# Mutational analysis of a minibinder against a *Clostridium baratii* gp53-like protein

The target was a gp53-like domain-containing protein from *Clostridium baratii*, possibly represented by a single domain.

Target sequence: MATKNAVYKVDNGDGSFDELMLKTVEDMIEGQKQKLFYGQGYRFFPGGLLLQWGYVNNLKSSTLNQVNLPIKLKDYNYVVLITPYGGPNKDSIIKATYQSESGFKIQSYAEGTNAYWLAISFV

Starting 74-residue minibinder: GPSEEELEEAYRELRDLLREAQRRMNERRNRDDDDYDDYDDDYDDDDDDDIQLQKKLLRALIKLLIMIAQSQQN

A model of the two together, with the target as the first chain:
């Protein structure tokens, strides 16, 4: 539970309680290195592999569209896969570019395309 | 489950594919481009090689994830 932390405890009836619960529990899961929230998330795997993923709506064609990684990396040496999804035109070309340790940008040739993205790195 | 040796090889395969993808990305930066006009037609076929690399990378990633999951079940 995060918002708080604590020694994770399960009480059994001393009148106290145990509720490891729900909506904020994820912040207190020290042993589980992942987090899921509104359309994006990340997970650390054995061996240093880190996957991060997300979803962006309504890409603008007049500017580069910033995506912030949930976990900041030590440099730009990671690979991003993106795929367009939906949107109002028939030629939805998108590219990931300008990678930095905090994220990357998506260039979209059409206005209003959405995208899913996956960032793959070793940390 | 997978052997330690198989798992190490799967990690190495994924790392090698990631390095190759990064290498290609760095080469594109050095090409001056790119204006969009190169992209015009672009889903041209040089891009086809990049798509094949992405498929290999995704396949290697999925393979590794399955092996990790199998090793965690025991």
């Amino acid at each position: 539970m995060a918002t708080k932390n604590a020694v994770y405890k399960v009480d059994n009836g001393d009148g106290s309680f145990d509720e490891l619960m729900l909506k904020t529990v994820e912040d207190m899961i020290e042993g589980q290195k992942q987090k899921l929230f509104y359309g994006q998330g990340y997970r650390f795997f054995p061996g240093g592999l880190l996957l991060q993923w997300g979803y962006v709506n309504n890409l603008k064609s007049s500017t580069l569209n910033q995506v912030n990684l949930p976990i900041k990396l030590k440099d730009y040496n990671y690979v991003v896969l993106i795929t367009p999804y939906g949107g109002p035109n028939k030629d939805s070309i998108i590219k990931a570019t300008y990678q930095s340790e905090s994220g990357f940008k998506i260039q979209s040739y059409a206005e209003g395309t959405n995208a899913y993205w996956l960032a793959i790195s070793f940390v | 489950g997978p052997s330690e040796e198989e798992l190490e090889e799967a990690y190495r395969e994924l790392r090698d594919l990631l390095r190759e993808a990064q290498r290609r990305m760095n080469e594109r930066r050095n090409r001056d481009d790119d204006d969009y006009d190169d992209y015009d037609d672009d889903y041209d076929d040089d891009d086809d090689d990049d798509i094949q690399l992405q498929k290999k990378l995704l396949r290697a990633l999925i393979k590794l994830l399955i092996m990790i999951a199998q090793s965690q079940q025991n």

The target site comprised hydrophobic strand residues, including Phe45, Pro46, Leu49, Leu51, Val79, Leu81, Ile120 and Phe122, and more polar loop residues, including Tyr76, Asn77, Tyr78, Gln99 and Tyr109. Each mutant was made from, and compared with, the best design so far, termed the incumbent. All structures and binding effects were model predictions, which experiments might not reproduce.

## 1. D44L+D47F

Binder Asp44 (helix 2) and Asp47 (loop) had no stable contact with the target. With D44L+D47F, the binder ranked above the starting design in predicted binding and became the incumbent. Neither hydrophobic replacement formed a stable contact, leaving the gain unexplained.

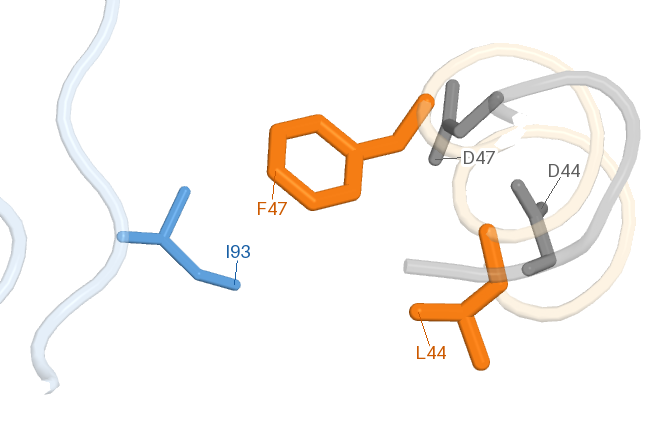
D44L+D47F with target Ile93, showing old side chains in gray, new ones in orange and target residues in blue. Here and below, any dashes link polar atoms that lie close in one sampled model; only those that persist from model to model count as bonds in the text.

## 2. Y11A+L64F

Binder Tyr11 (helix 1) hydrogen-bonded to the target's Pro46 backbone and lay against Pro46, Gly47 and Phe122; Leu64 (helix 3) grazed target Leu49. Y11A+L64F was predicted to weaken binding greatly. No reliable binding arrangement emerged. Loss of the tyrosine's ring and hydrogen bond, or crowding by phenylalanine, could have been responsible.

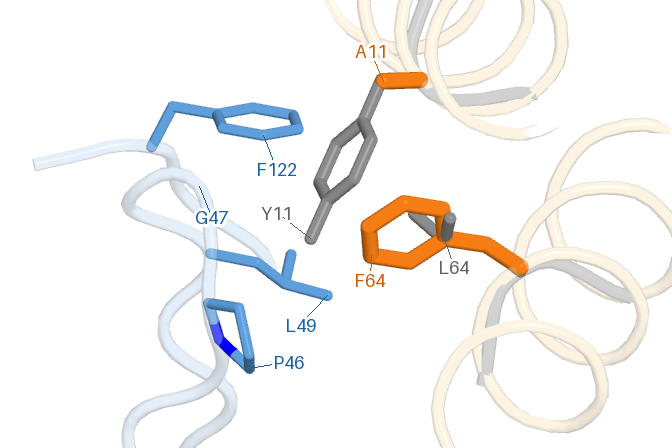
Y11A+L64F overlaid on the incumbent's pose, with target Pro46, Gly47, Leu49 and Phe122.

## 3. M25D+R29E

In binder helix 1, Met25 brushed target Val79 and Gln99, and Arg29 brushed target Tyr76, Tyr98 and Gln99. When M25D+R29E was introduced, computed binding fell sharply. The binder moved, with Asp25 skimming target Gln99 and Glu29 skimming target Thr97, Tyr98 and Gln99. Placing a carboxylate near hydrophobic Val79 may have been costly.

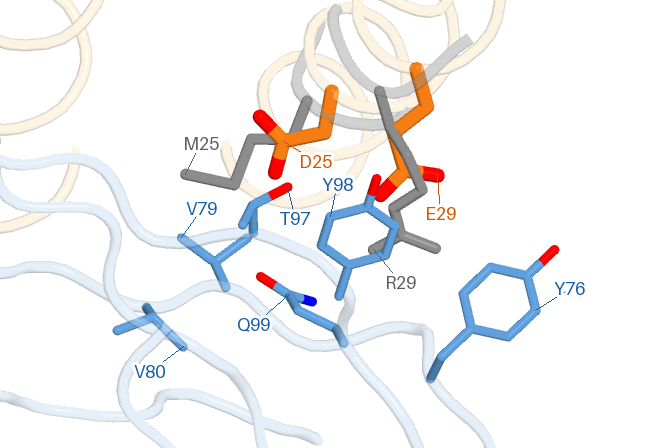
M25D+R29E with target Tyr76, Val79, Thr97, Tyr98 and Gln99.

## 4. Q22Y+D32R

In binder helix 1, Gln22 rested against target Asn77 and hydrogen-bonded to its backbone, whereas Asp32 had no persistent partner. Predictions suggested that Q22Y+D32R might well bind more tightly, and it became the incumbent. In an altered pose, Tyr22 kept both interactions and added target Tyr78 and Val79, while binder Leu57 also met Val79. Arg32 remained unengaged. Broader packing may have helped, but neither mutation was tested alone.

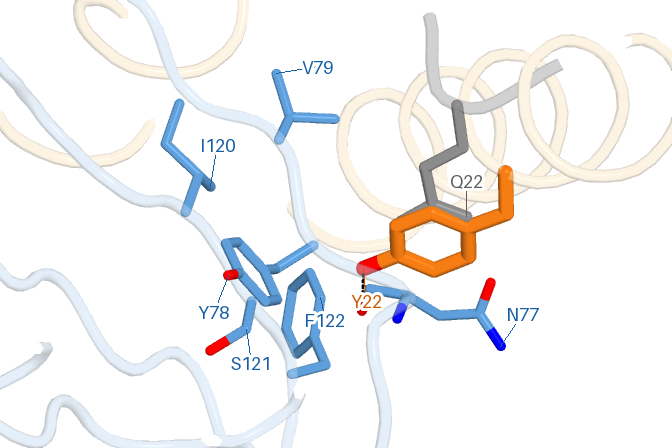
Q22Y with target Asn77, Tyr78 and Val79.

## 5. Q54N+L64A

In binder helix 3, Gln54 lay against target Leu81, and Leu64 lightly touched target Leu49. In the Q54N+L64A mutant, modelled recognition was far poorer than in the incumbent. Asn54 still met Leu81, Ala64 lost contact, and binder Tyr11 reached Leu49. These modest differences did not explain so large a decline.

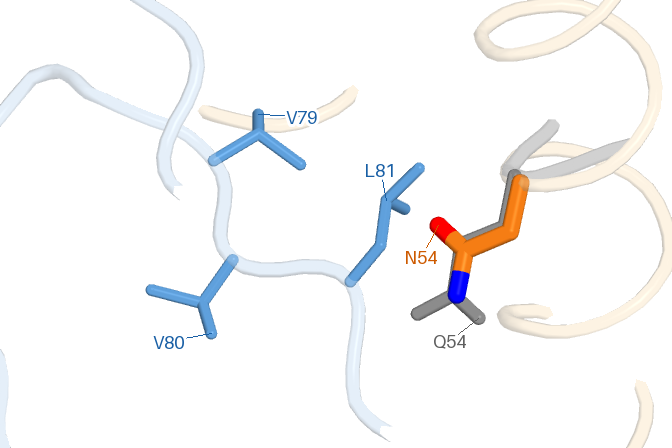
Q54N with target Val79, Val80 and Leu81.

## 6. L14R+I68V

Binder Leu14 (helix 1) contacted target Leu49 and Phe122, and Ile68 (helix 3) contacted target Phe45 and Pro46. The prediction for L14R+I68V was strongly affinity-reducing. The binder could not be placed with confidence. Arginine's charge probably suited this hydrophobic patch poorly, and the shorter valine may have compounded the loss.

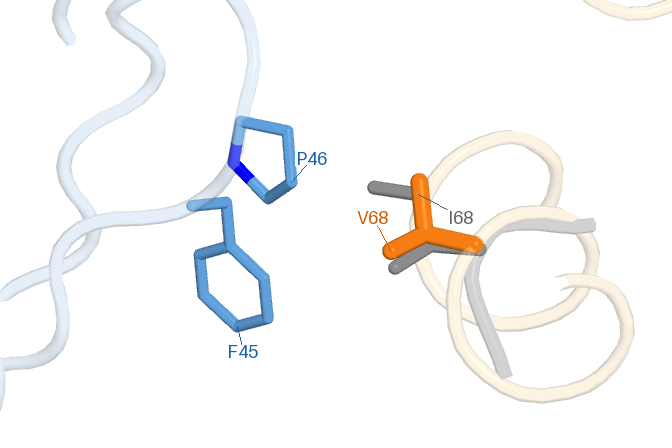
I68V overlaid on the incumbent's pose, with target Phe45 and Pro46.

## 7. N26D+N74Q

Binder Asn26 (helix 1) grazed target Tyr76, while the terminal Asn74 made no lasting contact. With N26D+N74Q, the binder ranked higher in predicted binding and replaced the incumbent. Asp26 still only grazed Tyr76 and Gln74 stayed unengaged, so the contacts offered no explanation.

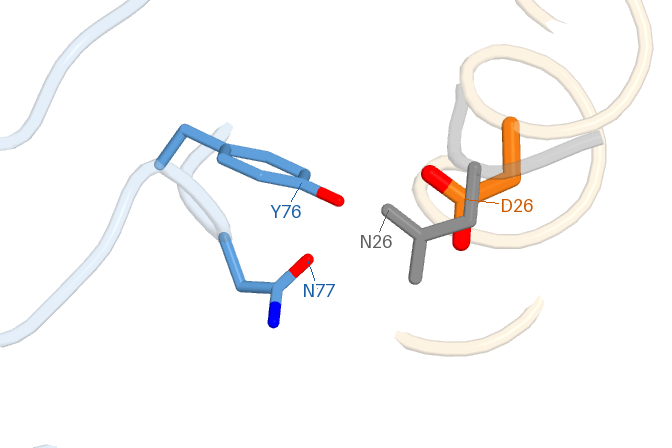
N26D with target Tyr76 and Asn77.

## 8. A21K+M25D

In binder helix 1, Ala21 brushed target Val79, and Met25 brushed target Tyr78 and Gln99. A21K+M25D greatly weakened modelled binding. Lys21 pressed against Val79 and Asp25 skimmed Gln99, but the binder moved: Tyr22 lost its hydrogen bond and its packing with Tyr78, and Leu57 left Val79. Either new charge could have disturbed these neighbours.

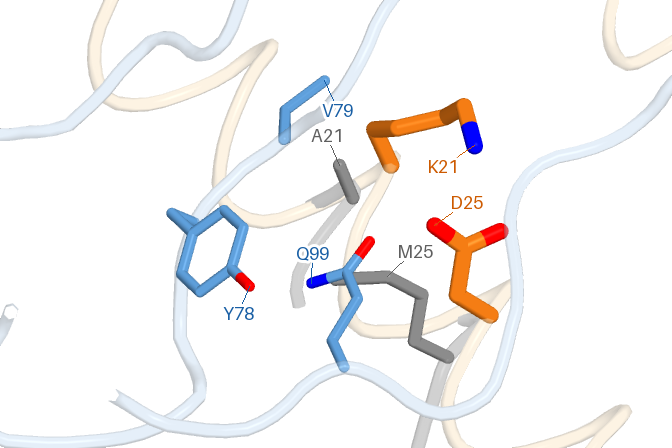
A21K+M25D with target Tyr78, Val79 and Gln99.

## 9. R29E+D41E

Binder Arg29 rested on target Tyr76, whereas Asp41 (helix 2) lacked a stable partner. On introducing R29E+D41E, predicted binding dropped steeply. The pose changed, and neither glutamate engaged the target. Arginine can stack against aromatic rings, but whether losing that contact mattered was unclear from this pair.

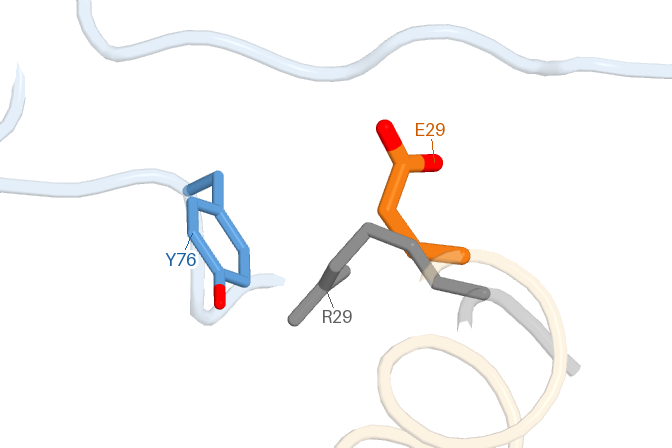
R29E with target Tyr76.

## 10. Y22I+L57I

Binder Tyr22 contacted target Asn77, Tyr78 and Val79, the last shared with Leu57 (helix 3). As modelled, Y22I+L57I might well bind as tightly as the incumbent, which was retained. Ile22 packed only with Asn77, without the hydrogen bond, and Ile57 grazed target Val79, Leu81 and Ile120. New packing between binder Met25 and target Gln99 perhaps compensated.

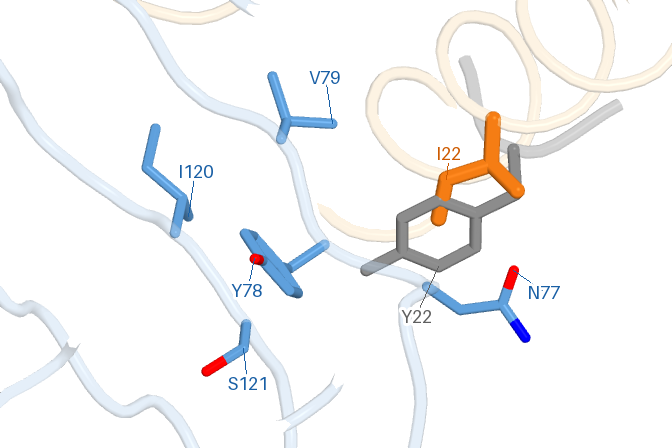
Y22I with target Asn77, Tyr78 and Val79.

## 11. L18M+R29E

Binder Leu18 (helix 1) sat against target Val79, Ile120 and Phe122, and Arg29 against target Tyr76. In the L18M+R29E mutant, predicted recognition roughly equalled that of the incumbent, which stood. Methionine, also hydrophobic, preserved leucine's contacts; Glu29 disengaged, and binder Phe47 reached target Ile93. Arg29 thus appeared dispensable in this combination.

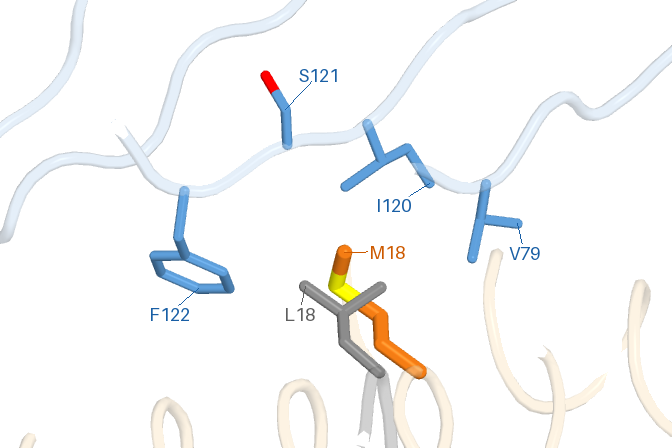
L18M with target Val79, Ile120 and Phe122.

## 12. I68L+Q72A

In binder helix 3, Ile68 lay against target Phe45 and Pro46, and Gln72 brushed Pro46. I68L+Q72A was computed to be about affinity-neutral and was not adopted. Leu68 kept both partners, probably because it matched isoleucine in size and hydrophobicity. Ala72 made no stable contact.

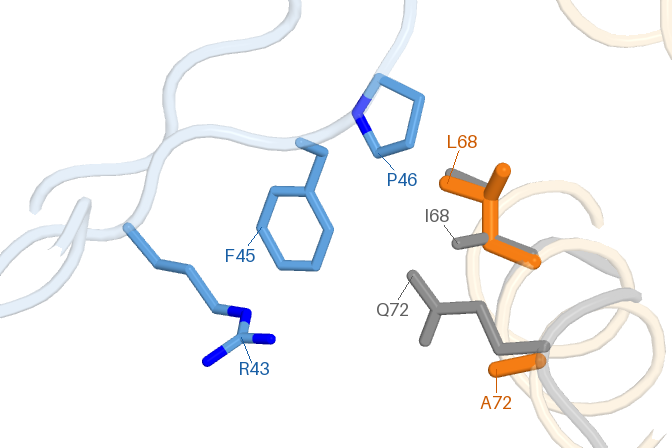
I68L+Q72A with target Arg43, Phe45 and Pro46.

## 13. R29I+L64I

Binder Arg29 contacted target Tyr76, and Leu64 skimmed target Leu49. With R29I+L64I, the binder ranked far below the incumbent in predicted binding. Ile64 kept the light contact, but Ile29 lost Tyr76, and binder Ile68 left target Pro46 as the pose changed. Either β-branched replacement may have disturbed helix packing.

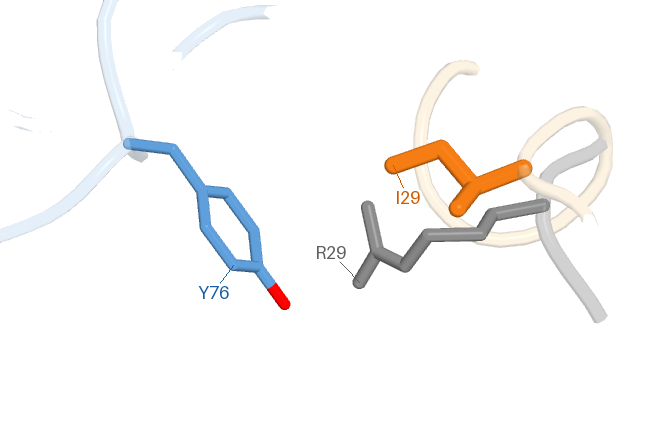
R29I with target Tyr76.

## 14. Y22N+L44Y

Binder Tyr22 spanned target Asn77, Tyr78 and Val79, and Leu44 by now rested on target Tyr109. Y22N+L44Y left modelled binding essentially unchanged and was not kept. The binder repositioned, Asn22 retained only packing with Asn77, and Tyr44 disengaged. Binder Met25 again settled against target Gln99, possibly offsetting the losses.

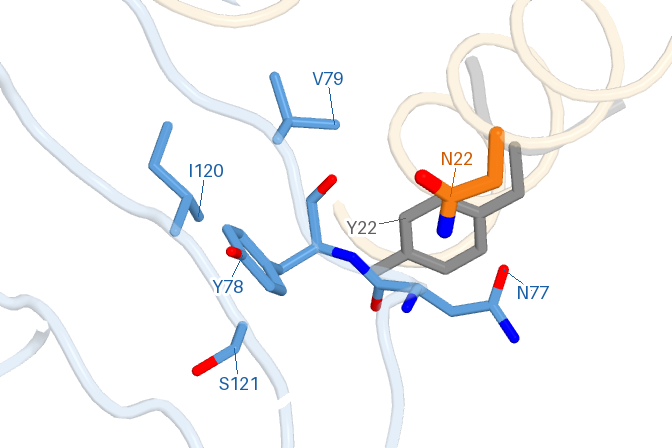
Y22N with target Asn77, Tyr78 and Val79.

## 15. Y43H+I68V

Binder Tyr43 (helix 2) grazed target Thr97 and Gln107, while Ile68 covered target Phe45 and Pro46. When Y43H+I68V was made, predicted binding went down. In a shifted arrangement, His43 brushed target Lys95 and Val68 lost contact. Binder Leu14 gained target Leu49, but binder Arg15 lost its hydrogen bond to the target's Gly47 backbone. Valine was plausibly too short, although histidine may have contributed.

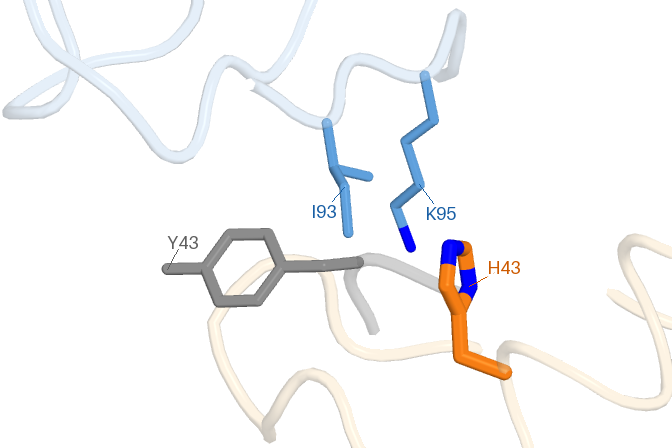
Y43H with target Ile93 and Lys95, the incumbent overlaid on the new pose.

## 16. L44Q+L61E

Binder Leu44 contacted target Tyr109, and Leu61 (helix 3) nestled against target Leu51 and Ile120. The L44Q+L61E mutant was expected to bind far less tightly than the incumbent. No dependable pose was obtained. Because position 44 had accommodated varied residues, burial of the Glu61 charge was the likelier cause.

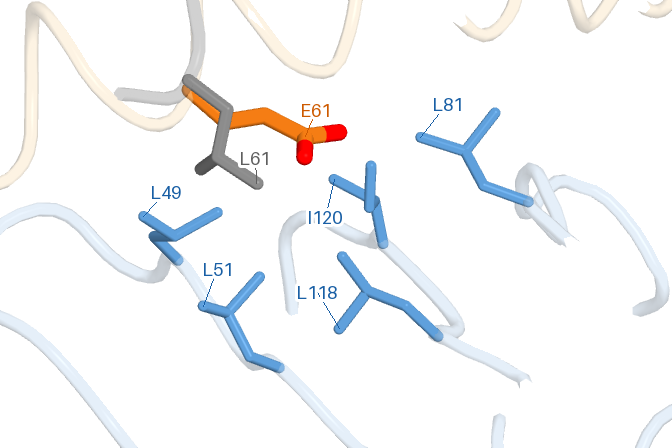
L61E overlaid on the incumbent's pose, with target Leu49, Leu51, Leu81, Leu118 and Ile120.

## 17. Y43F+D46N

Binder Tyr43 lightly touched target Thr97 and Gln107, and loop residue Asp46 had no lasting partner. In the Y43F+D46N mutant, computed recognition was comparable, so the incumbent remained. Phe43 settled against Gln107 while Asn46 stayed unengaged, suggesting that the tyrosine hydroxyl contributed little.

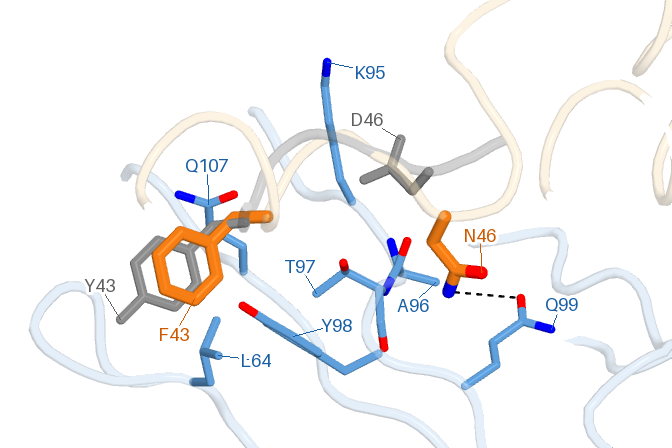
Y43F+D46N with target Lys95, Thr97 and Gln107.

## 18. D45L+D49E

Binder loop residues Asp45 and Asp49 made no persistent target contacts. The prediction for D45L+D49E was approximately affinity-neutral, and it was not carried forward. Neither replacement engaged the target, which probably explained the tolerance.

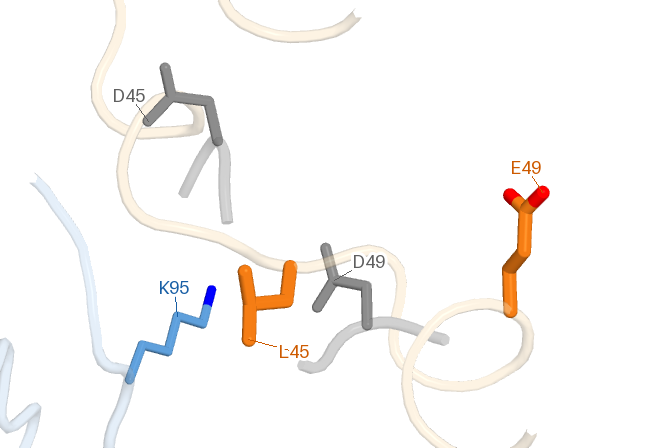
D45L+D49E with target Lys95, the incumbent overlaid on the new pose.

## 19. A21W+Y22R

Binder Ala21 grazed target Val79, and Tyr22 engaged target Asn77, Tyr78 and Val79. With A21W+Y22R, predicted binding ranked far below the incumbent's. Trp21 met target Val79 and Leu81; Arg22 kept Tyr78 and Val79 but switched its hydrogen bond to target Gln99. The binder moved, its Tyr36 and Tyr39 reaching target Tyr98 and Tyr109, respectively, as its Leu57 left Val79. Added bulk or charge may have forced a poorer fit.

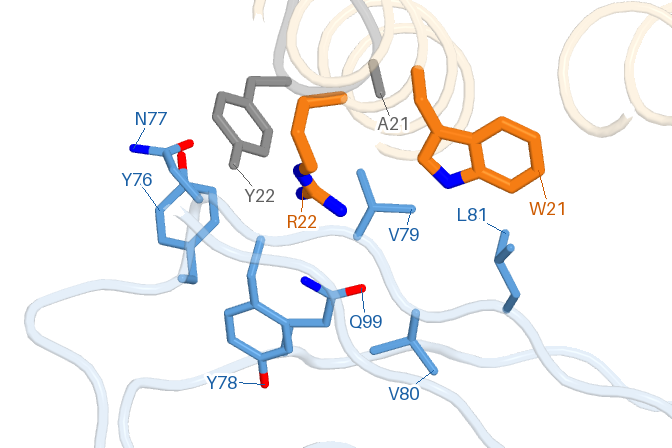
A21W+Y22R with target Asn77, Tyr78, Val79, Leu81 and Gln99.

## Final design and target preferences

The best design was mutant 7, which carried Q22Y+N26D+D32R+D44L+D47F+N74Q. It ranked far above the start in predicted binding and had a confidently modelled interface.

Final sequence: GPSEEELEEAYRELRDLLREAYRRMDERRNRRDDDYDDYDDDYLDDFDDDIQLQKKLLRALIKLLIMIAQSQQQ

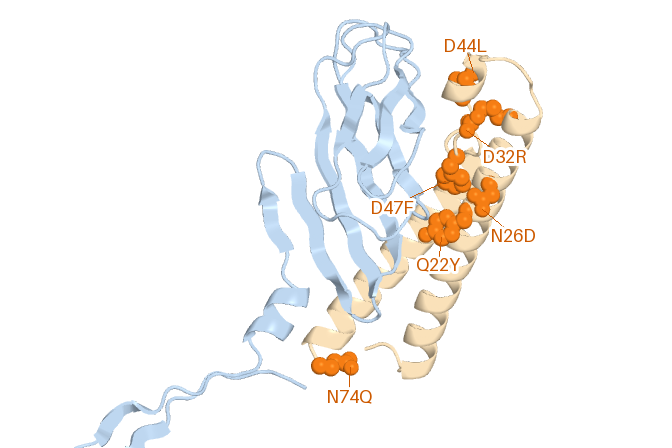
The final complex, with the target pale blue, the binder pale orange and side chains differing from the start as orange spheres.

The predictions favored a largely hydrophobic face built from binder helices 1 and 3. Tyr11, Leu14, Arg15 and Leu18 gathered around target Phe122, with Tyr11 and Arg15 also hydrogen-bonding to the target backbone. Binder Gln54, Leu57 and Leu58 covered target Val79 and Leu81, while Leu61, Leu65 and Ile68 covered target Leu51, Ile120, Phe45 and Pro46.

Similarly sized hydrophobic residues were tolerated, namely methionine at binder position 18 and leucine at 68. Tyr22 added packing along the target's Asn77 loop, although isoleucine and asparagine fared comparably in their pairs. Several retained mutations had no evident interface role.

Because every mutation came with a partner, individual assignments remained tentative. The predictions nevertheless favored keeping the binder's aromatic Tyr11, small Ala21, uncharged Met25 and Leu64 and, less consistently, Arg29. They disfavored charge at positions 14 and 61 and a shorter side chain at 68, all of which faced the target's hydrophobic strands.